Target, the adaptor protein ClpS core domain-containing protein from Lentisphaerae bacterium RIFOXYA12_FULL_48_11: MATISNNPAITVDISSAVKPEDMYQVILWNDDHNEAFFVVRCLMQVFNHDSPLAIKIMLEANNNGKAIAEVEGAESAKLHGEQMQSFGLTVTVEKI
Starting nanobody, with residues counted sequentially along the chain: QVQLVESGGGSVQAGGSLRLSCAASGYTLDVAYMAWFRQAPGKGDERVAVINRYTDDINYADSVKGRFTISQDNAKNTVYLQMNSLKPEDTALYYCASQDVDNEPDEYTNWGQGTQVTVSS

Computed backbone of the complex, before any changes:
């Protein structure tokens, strides 16, 4: 990020400010250690998903081995991935 | 497919209590809501209580608020209806029903056979 100089015609380096944020997938993996009800509640708490969406994500992970819980920027994906992992869920964060 | 079996019906005097059970079997993961309906003689169906299986959010019909309590035991795939302070007008065939996550709101696709509740004065 550029700093502003004392030149009135300064150009703020907007190339990094305009650059698209790298996007990440937070991936929930099926596991046999956690009840479906708990998984749904975690999805709702961490991502603010409503219950129909959270249920569908849980079902996709259960039926297909994995599901995308959310797509978001690096900082949010890392935070939410760690939150899910702290509940004992199997979650990975992957750059798109 | 989900199969629903009700039990706990019977005869009771006004002011009495009964507890109904609805046991679900089969593939239950996509069931989002469980509800109790009743059909009194000569009347249409009334949804008396509904519970979200995943959040425990509950709604009651005004006619039963304060007297009936819906609850669930997810380990047993069973939903209960505790009916207190029963009145003769509660006499009905009570059914449980389920709504899958992909159903439209208030669309119920699985139904039990029903259990009779008779309240005498």
């Amino acid at each position: 990020m550029a700093t502003i100089s004392n030149n009135p015609a300064i150009t703020v380096d907007i190339s990094s400010a305009v650059k698209p944020e790298d996007m990440y997938q937070v991936i929930l993996w099926n596991d046999d250690h956690n009840e479906a009800f708990f998984v749904v509640r975690c999805l709702m708490q961490v991502f603010n998903h409503d219950s129909p969406l959270a249920i569908k994500i849980m079902l996709e992970a259960n039926n297909n081995g994995k599901a995308i819980a959310e797509v978001e920027g690096a900082e949010s994906a890392k935070l939410h991935g760690e939150q899910m992992q702290s509940f004992g869920l199997t979650v990975t964060v992957e750059k798109i | 497919q989900v199969q629903l079996v009700e039990s706990g019906g019977g005869s009771v005097q006004a002011g009495g209590s009964l507890r109904l059970s609805c046991a679900a079997s089969g593939y239950t993961l996509d069931v989002a809501y469980m509800a109790w309906f009743r059909q009194a003689p000569g009347k249409g169906d009334e949804r008396v209580a509904v519970i979200n299986r995943y959040t425990d959010d509950i709604n009651y019909a005004d006619s039963v608020k304060g007297r009936f309590t819906i609850s669930q035991d997810n380990a047993k795939n069973t939903v209960y209806l505790q009916m207190n302070s029963l009145k003769p007008e509660d006499t009905a065939l009570y059914y449980c029903a389920s709504q899958d996550v992909d159903n439209e709101p208030d669309e119920y696709t699985n139904w039990g056979q029903g259990t009779q509740v008779t309240v005498s004065s």
Every structure and every change in binding described here is computed by a predictive model; none has been measured at the bench.

The first variant combines Y27L in CDR1 with N52D and Y54N in CDR2. It ranks far worse than the starting design, which therefore stays the incumbent. In the incumbent, the binder's Y54 lies across the target's A36, F37, V40, I55 and M58, and its backbone hydrogen-bonds to R41. N52 hydrogen-bonds to the target's S51, while Y27 only grazes L59, N62 and N63. With the three substitutions in place, the model no longer places these residues reliably. A small polar asparagine probably suits the greasy surface under Y54 poorly, but the three changes came together and none can be blamed alone.

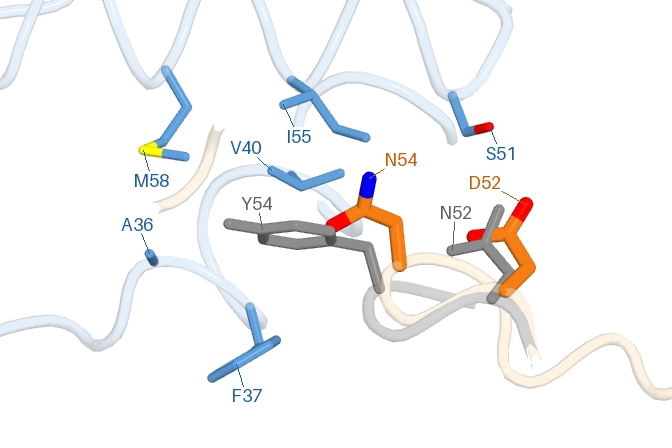
Close-up of Y54N and N52D laid onto the earlier design's pose, with the old side chains in gray, the new ones in orange and target residues including F37, V40, S51 and M58 in blue. Only one of the repeated predictions is pictured each time, with dashes for its possible hydrogen bonds; the discussion ignores those that don't recur across predictions.

The next variant carries L29S in CDR1 together with Y54F and T55L in CDR2. It is expected to be a weaker binder than the incumbent, which is kept. Before the change, L29 makes only light contact with the target's A36, M58, L59 and N62, Y54 covers its broad hydrophobic patch, and T55 rests against M44. Afterwards none of the three has a dependable position. Phenylalanine keeps the aromatic ring and leucine adds greasy surface, so simple hydrophobicity does not account for the result, and the contacts do not show which substitution matters.

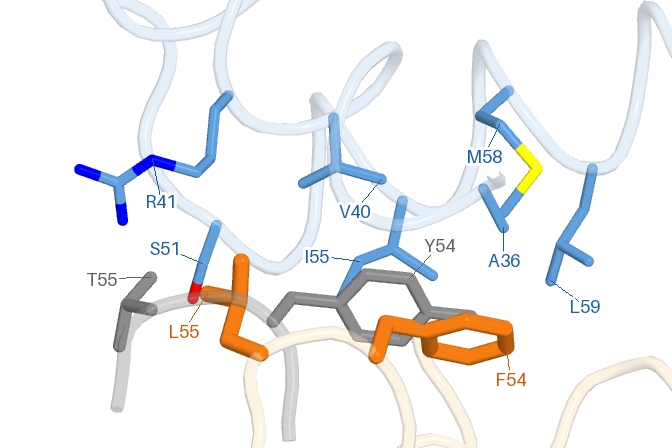
Close-up of Y54F and T55L, with target residues including A36, V40, R41, I55 and M58.

Now a single substitution, N52R, in CDR2. The variant ranks far worse, and the incumbent stands. N52 hydrogen-bonds to the target's S51; the model finds no trustworthy placement for R52. A plausible reason is size and charge: arginine is much longer than asparagine and brings a positive charge to a spot where a compact, neutral side chain had been serving.

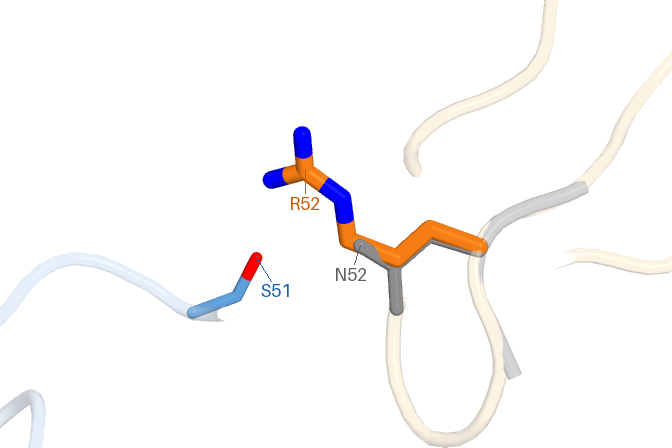
Close-up of N52R laid onto the earlier design's pose, with the target's S51.

Y54I, also in CDR2, is tested alone. This substitution is computed to be strongly unfavorable, and the incumbent is unchanged. Y54 spreads over the target's A36, F37, V40, I55 and M58, whereas I54 cannot be positioned with confidence. Isoleucine is hydrophobic, so greasiness by itself seems not to be enough; the likely loss is the large aromatic ring that spans several residues at once.

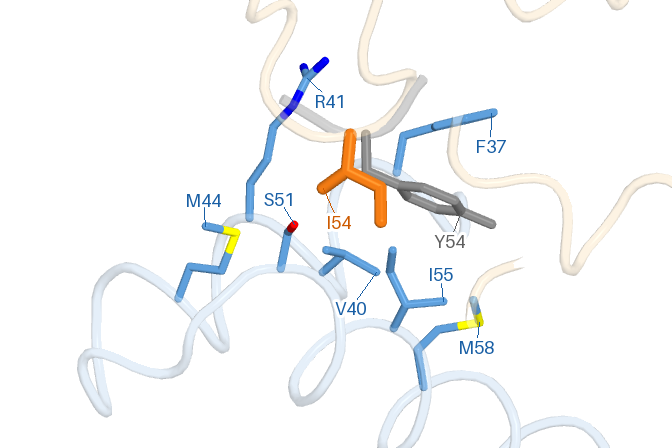
Close-up of Y54I laid onto the earlier design's pose, with target residues including F37, V40, R41, I55 and M58.

One position along in CDR2, the next variant carries T55I. It is expected to enhance affinity by a large margin, and it becomes the new incumbent. The contact partner does not change: T55 sits against the target's M44, and so does I55. What changes is the character of the side chain, and the gain probably reflects the extra nonpolar surface that isoleucine offers to methionine.

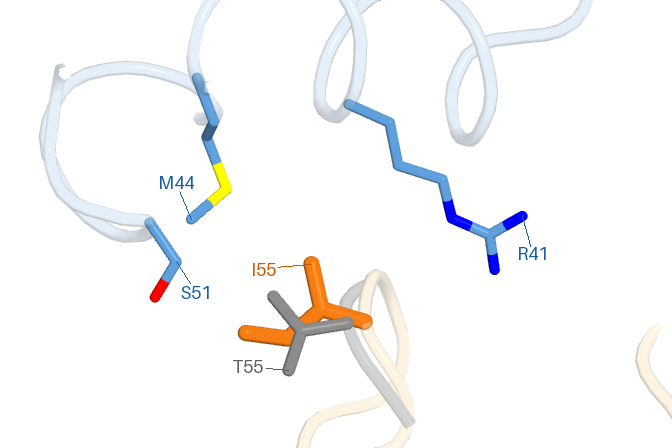
Close-up of T55I, with the target's R41, M44 and S51.

Built on that design, another variant joins V31I and A32I in CDR1 with I58T in CDR2. It ranks better than the incumbent and replaces it, so all three substitutions are carried forward. Residues 31 and 58 have no steady contact with the target before or after. Position 32 does change: A32 only brushes the target's I55, while I32 rests on both P52 and I55. The larger hydrophobic side chain is the most visible candidate for the improvement, though the variant does not separate it from its two companions.

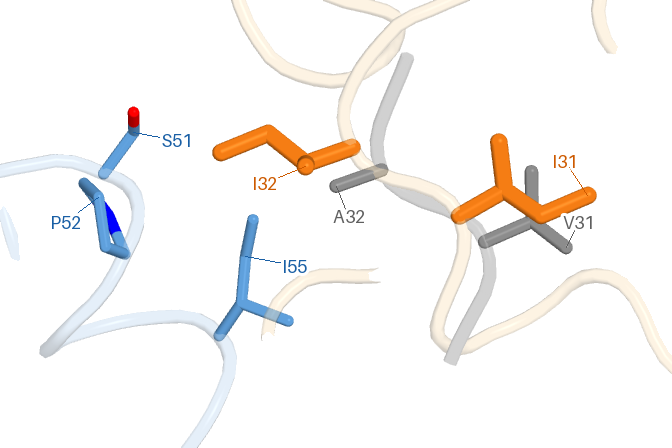
Close-up of A32I and V31I, with the target's S51, P52 and I55.

The following variant returns to CDR2 with Y54L. It ranks far worse, and the incumbent remains. Y54 now covers the target's F37, V40, I55 and M58; L54 has no placement that the model supports. As with isoleucine, a hydrophobic but non-aromatic side chain is probably too small to replace tyrosine over this surface.

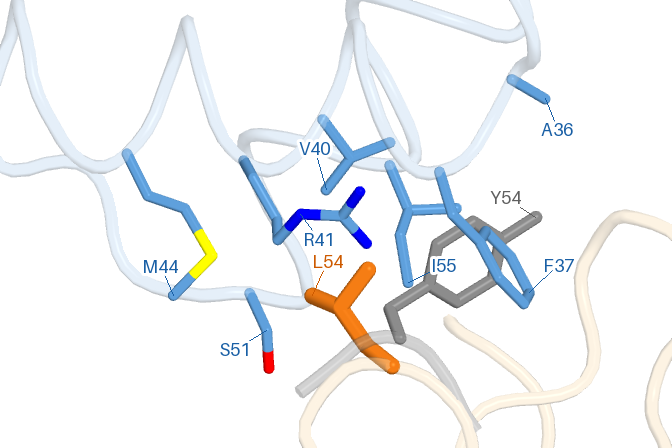
Close-up of Y54L, with target residues including A36, F37, V40, R41 and I55.

In CDR1, the substitution I32V shortens a side chain by a single carbon. Affinity is expected to drop sharply, and I32 is retained. I32 touches the target's P52 and I55, while V32 keeps only I55. The binder's V101, in CDR3, also loses its contact with P52. The smaller valine probably leaves the surface around P52 less well covered, although so large a penalty is more than these modest losses plainly explain.

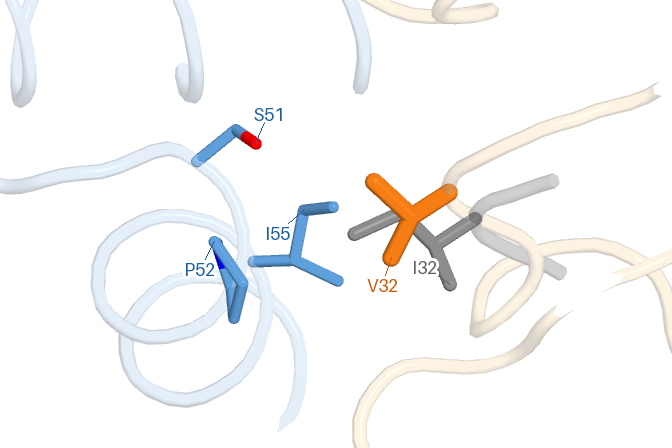
Close-up of I32V, with the target's S51, P52 and I55.

A triple variant brings D30T and I32L in CDR1 together with R53K in CDR2. It is computed to be far less favorable than the incumbent, which holds its place. At position 30, light contact with the target's L59 is the same before and after. L32 keeps I55 but gives up P52. K53 has no steady partner, where R53 had rested on F37, and the binder's framework residue N74 loses F37 too. Lysine preserves the positive charge, so charge alone apparently does not secure the contact with F37. How the penalty divides among the three changes is unknown.

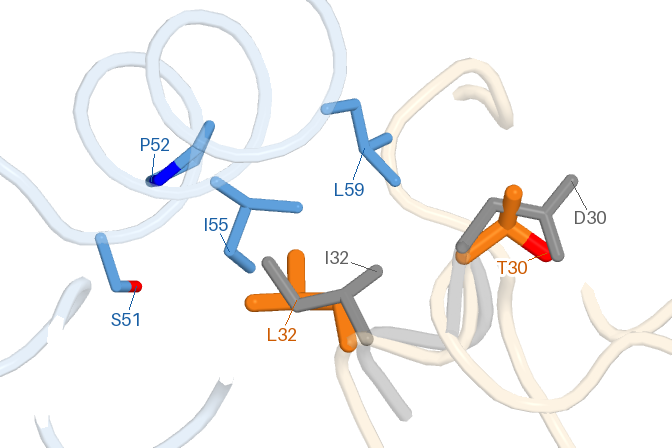
Close-up of I32L and D30T, with the target's S51, P52, I55 and L59.

CDR3 is tested with V101L. The variant ranks far worse, leaving the incumbent in place. V101 nestles against the target's P52, I55 and K56; L101 retains P52 and K56 but misses I55. Next to it, the binder's D102 loses its salt bridge with K56. Both side chains are hydrophobic, so the difference probably lies in leucine's greater size, which may disturb its neighbor as well.

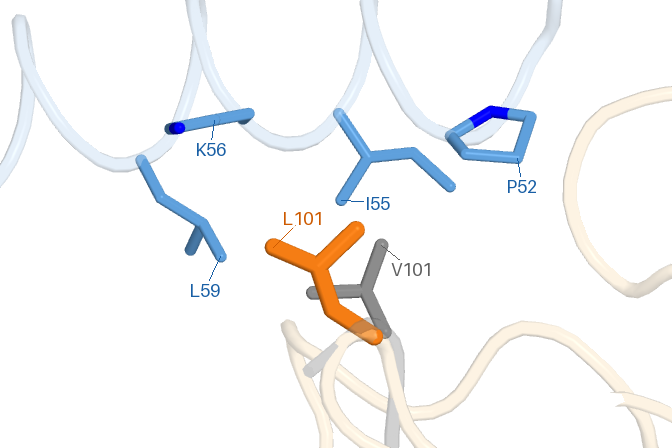
Close-up of V101L, with the target's P52, I55, K56 and L59.

Back in CDR2, the next variant carries I55F. It is expected to be a much weaker binder, and I55 stays. I55 sits against the target's M44, while F55 cannot be placed reliably. Phenylalanine is greasy as well, so its bulky, flat ring is the likelier problem: this position seems to accept added hydrophobic surface only up to a point.

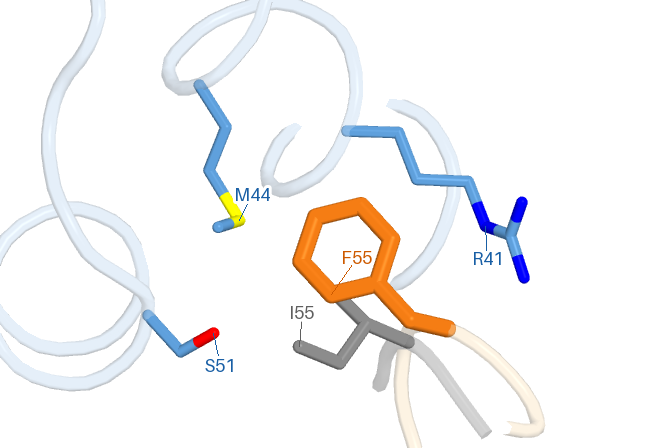
Close-up of I55F, with the target's R41, M44 and S51.

D30A, in CDR1, is the next single substitution. It ranks better and becomes the incumbent. Both D30 and A30 touch the target's L59 only lightly, but the binder's nearby Y27 gains a hydrogen bond to N63. Removing a negative charge beside a hydrophobic leucine is a reasonable explanation for the gain.

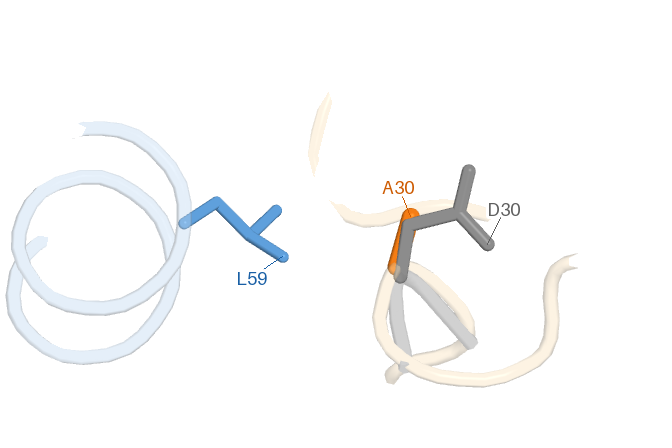
Close-up of D30A, with the target's L59.

Starting from A30, a variant combines A30S and I32L in CDR1 with N52H in CDR2. It ranks worse, so the incumbent is kept. S30 touches L59 as lightly as A30 does, and H52 preserves the hydrogen bond to the target's S51. The visible loss is at position 32, where I32 contacts S51, P52 and I55 but L32 reaches only P52. Leucine's different shape may cover this surface less well, yet the other two substitutions cannot be cleared.

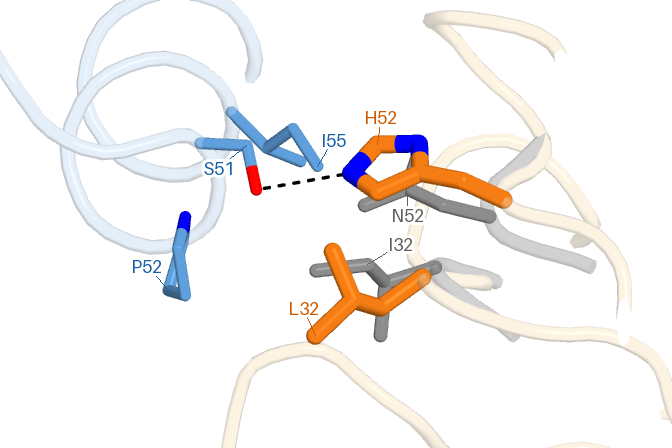
Close-up of I32L and N52H, with the target's S51, P52 and I55.

Next comes Y54G in CDR2. The variant is computed to be far less favorable, and Y54 remains. Tyrosine covers the target's F37, V40, I55 and M58, and its backbone hydrogen-bonds to R41; G54 has no dependable position. Glycine has no side chain to offer, so the hydrophobic patch presumably loses its cover.

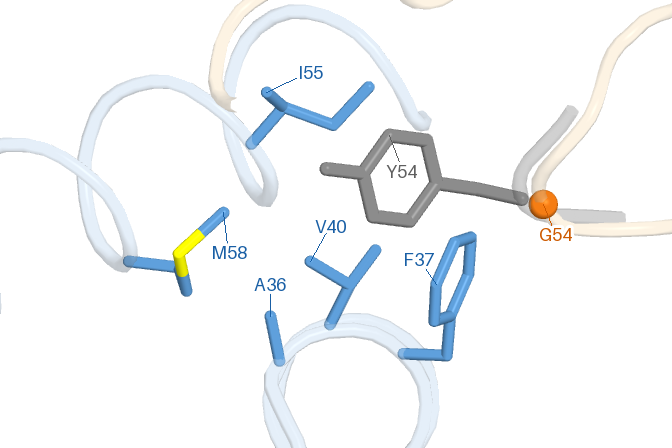
Close-up of Y54G laid onto the earlier design's pose, with the target's A36, F37, V40, I55 and M58.

Three neighboring CDR2 residues change together in R53I, Y54H and I55H. Affinity is expected to fall steeply, and the incumbent stays. R53 had rested on the target's F37, Y54 on its wide patch and I55 on M44; the model is unsure of all three replacements. Histidine is smaller than tyrosine and more polar than isoleucine, which probably suits neither hydrophobic site, but the shares of the three changes cannot be separated.

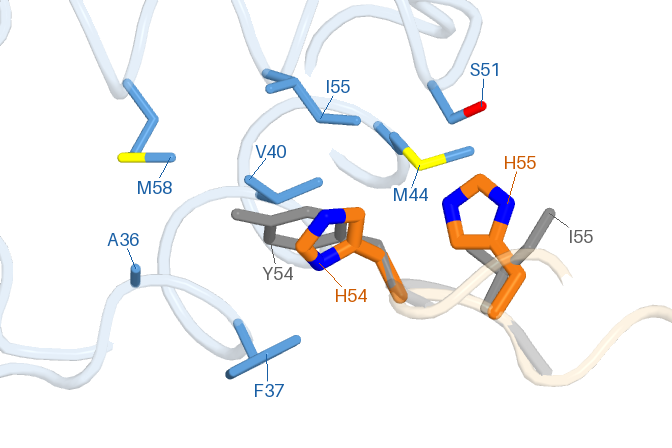
Close-up of Y54H and I55H laid onto the earlier design's pose, with target residues including F37, V40, M44, I55 and M58.

Another triple pairs Y27P in CDR1 with R53Y and Y54F in CDR2. It ranks far worse than the incumbent, which is not replaced. Y27 had hydrogen-bonded to the target's N63, R53 had touched F37, and Y54 had covered F37, V40, I55 and M58; none of the new residues is placed with confidence. Proline's side chain cannot hydrogen-bond as tyrosine's can, which may contribute, but no single change can be held responsible.

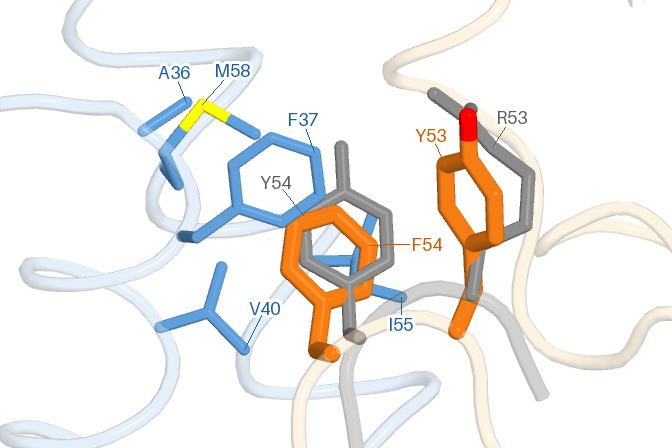
Close-up of Y54F and R53Y, with the target's A36, F37, V40, I55 and M58.

The best design overall is therefore the D30A variant, which carries D30A, V31I, A32I, T55I and I58T relative to the start and ranks far better than it.

Final nanobody: QVQLVESGGGSVQAGGSLRLSCAASGYTLAIIYMAWFRQAPGKGDERVAVINRYIDDTNYADSVKGRFTISQDNAKNTVYLQMNSLKPEDTALYYCASQDVDNEPDEYTNWGQGTQVTVSS

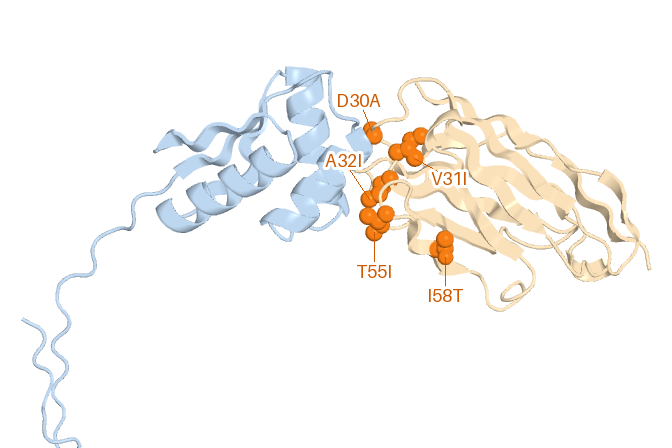
The whole final complex, with the target in pale blue, the binder in pale orange and the side chains that differ from the start as orange spheres.

Taken together, the predictions favor a binder that covers the target's hydrophobic helical surface with closely fitted side chains. Position 54 is the clearest case: tyrosine spans F37, V40, I55 and M58, and isoleucine, leucine and glycine each fail there alone. Phenylalanine and histidine appear only in losing combinations, so the value of tyrosine's hydroxyl remains open. Position 55, facing M44, favors isoleucine over threonine and over bulky phenylalanine; leucine and histidine were tried only alongside other changes.

Around P52 and I55, the predictions favor isoleucine at 32 over valine, with leucine doubtful, and valine at 101 over leucine. A compact, neutral side chain that can hydrogen-bond to S51 suits position 52: arginine fails alone, while aspartate and histidine remain unresolved. Near L59, alanine at 30 is preferred to aspartate. Arginine at 53 is worth keeping against F37, though its replacements were never tested singly. D102, which forms a salt bridge with K56, was never varied, but an acidic residue makes sense beside that lysine. The main things to avoid are small or polar side chains at 54, extra bulk at 55 or 101, and a long, charged one at 52.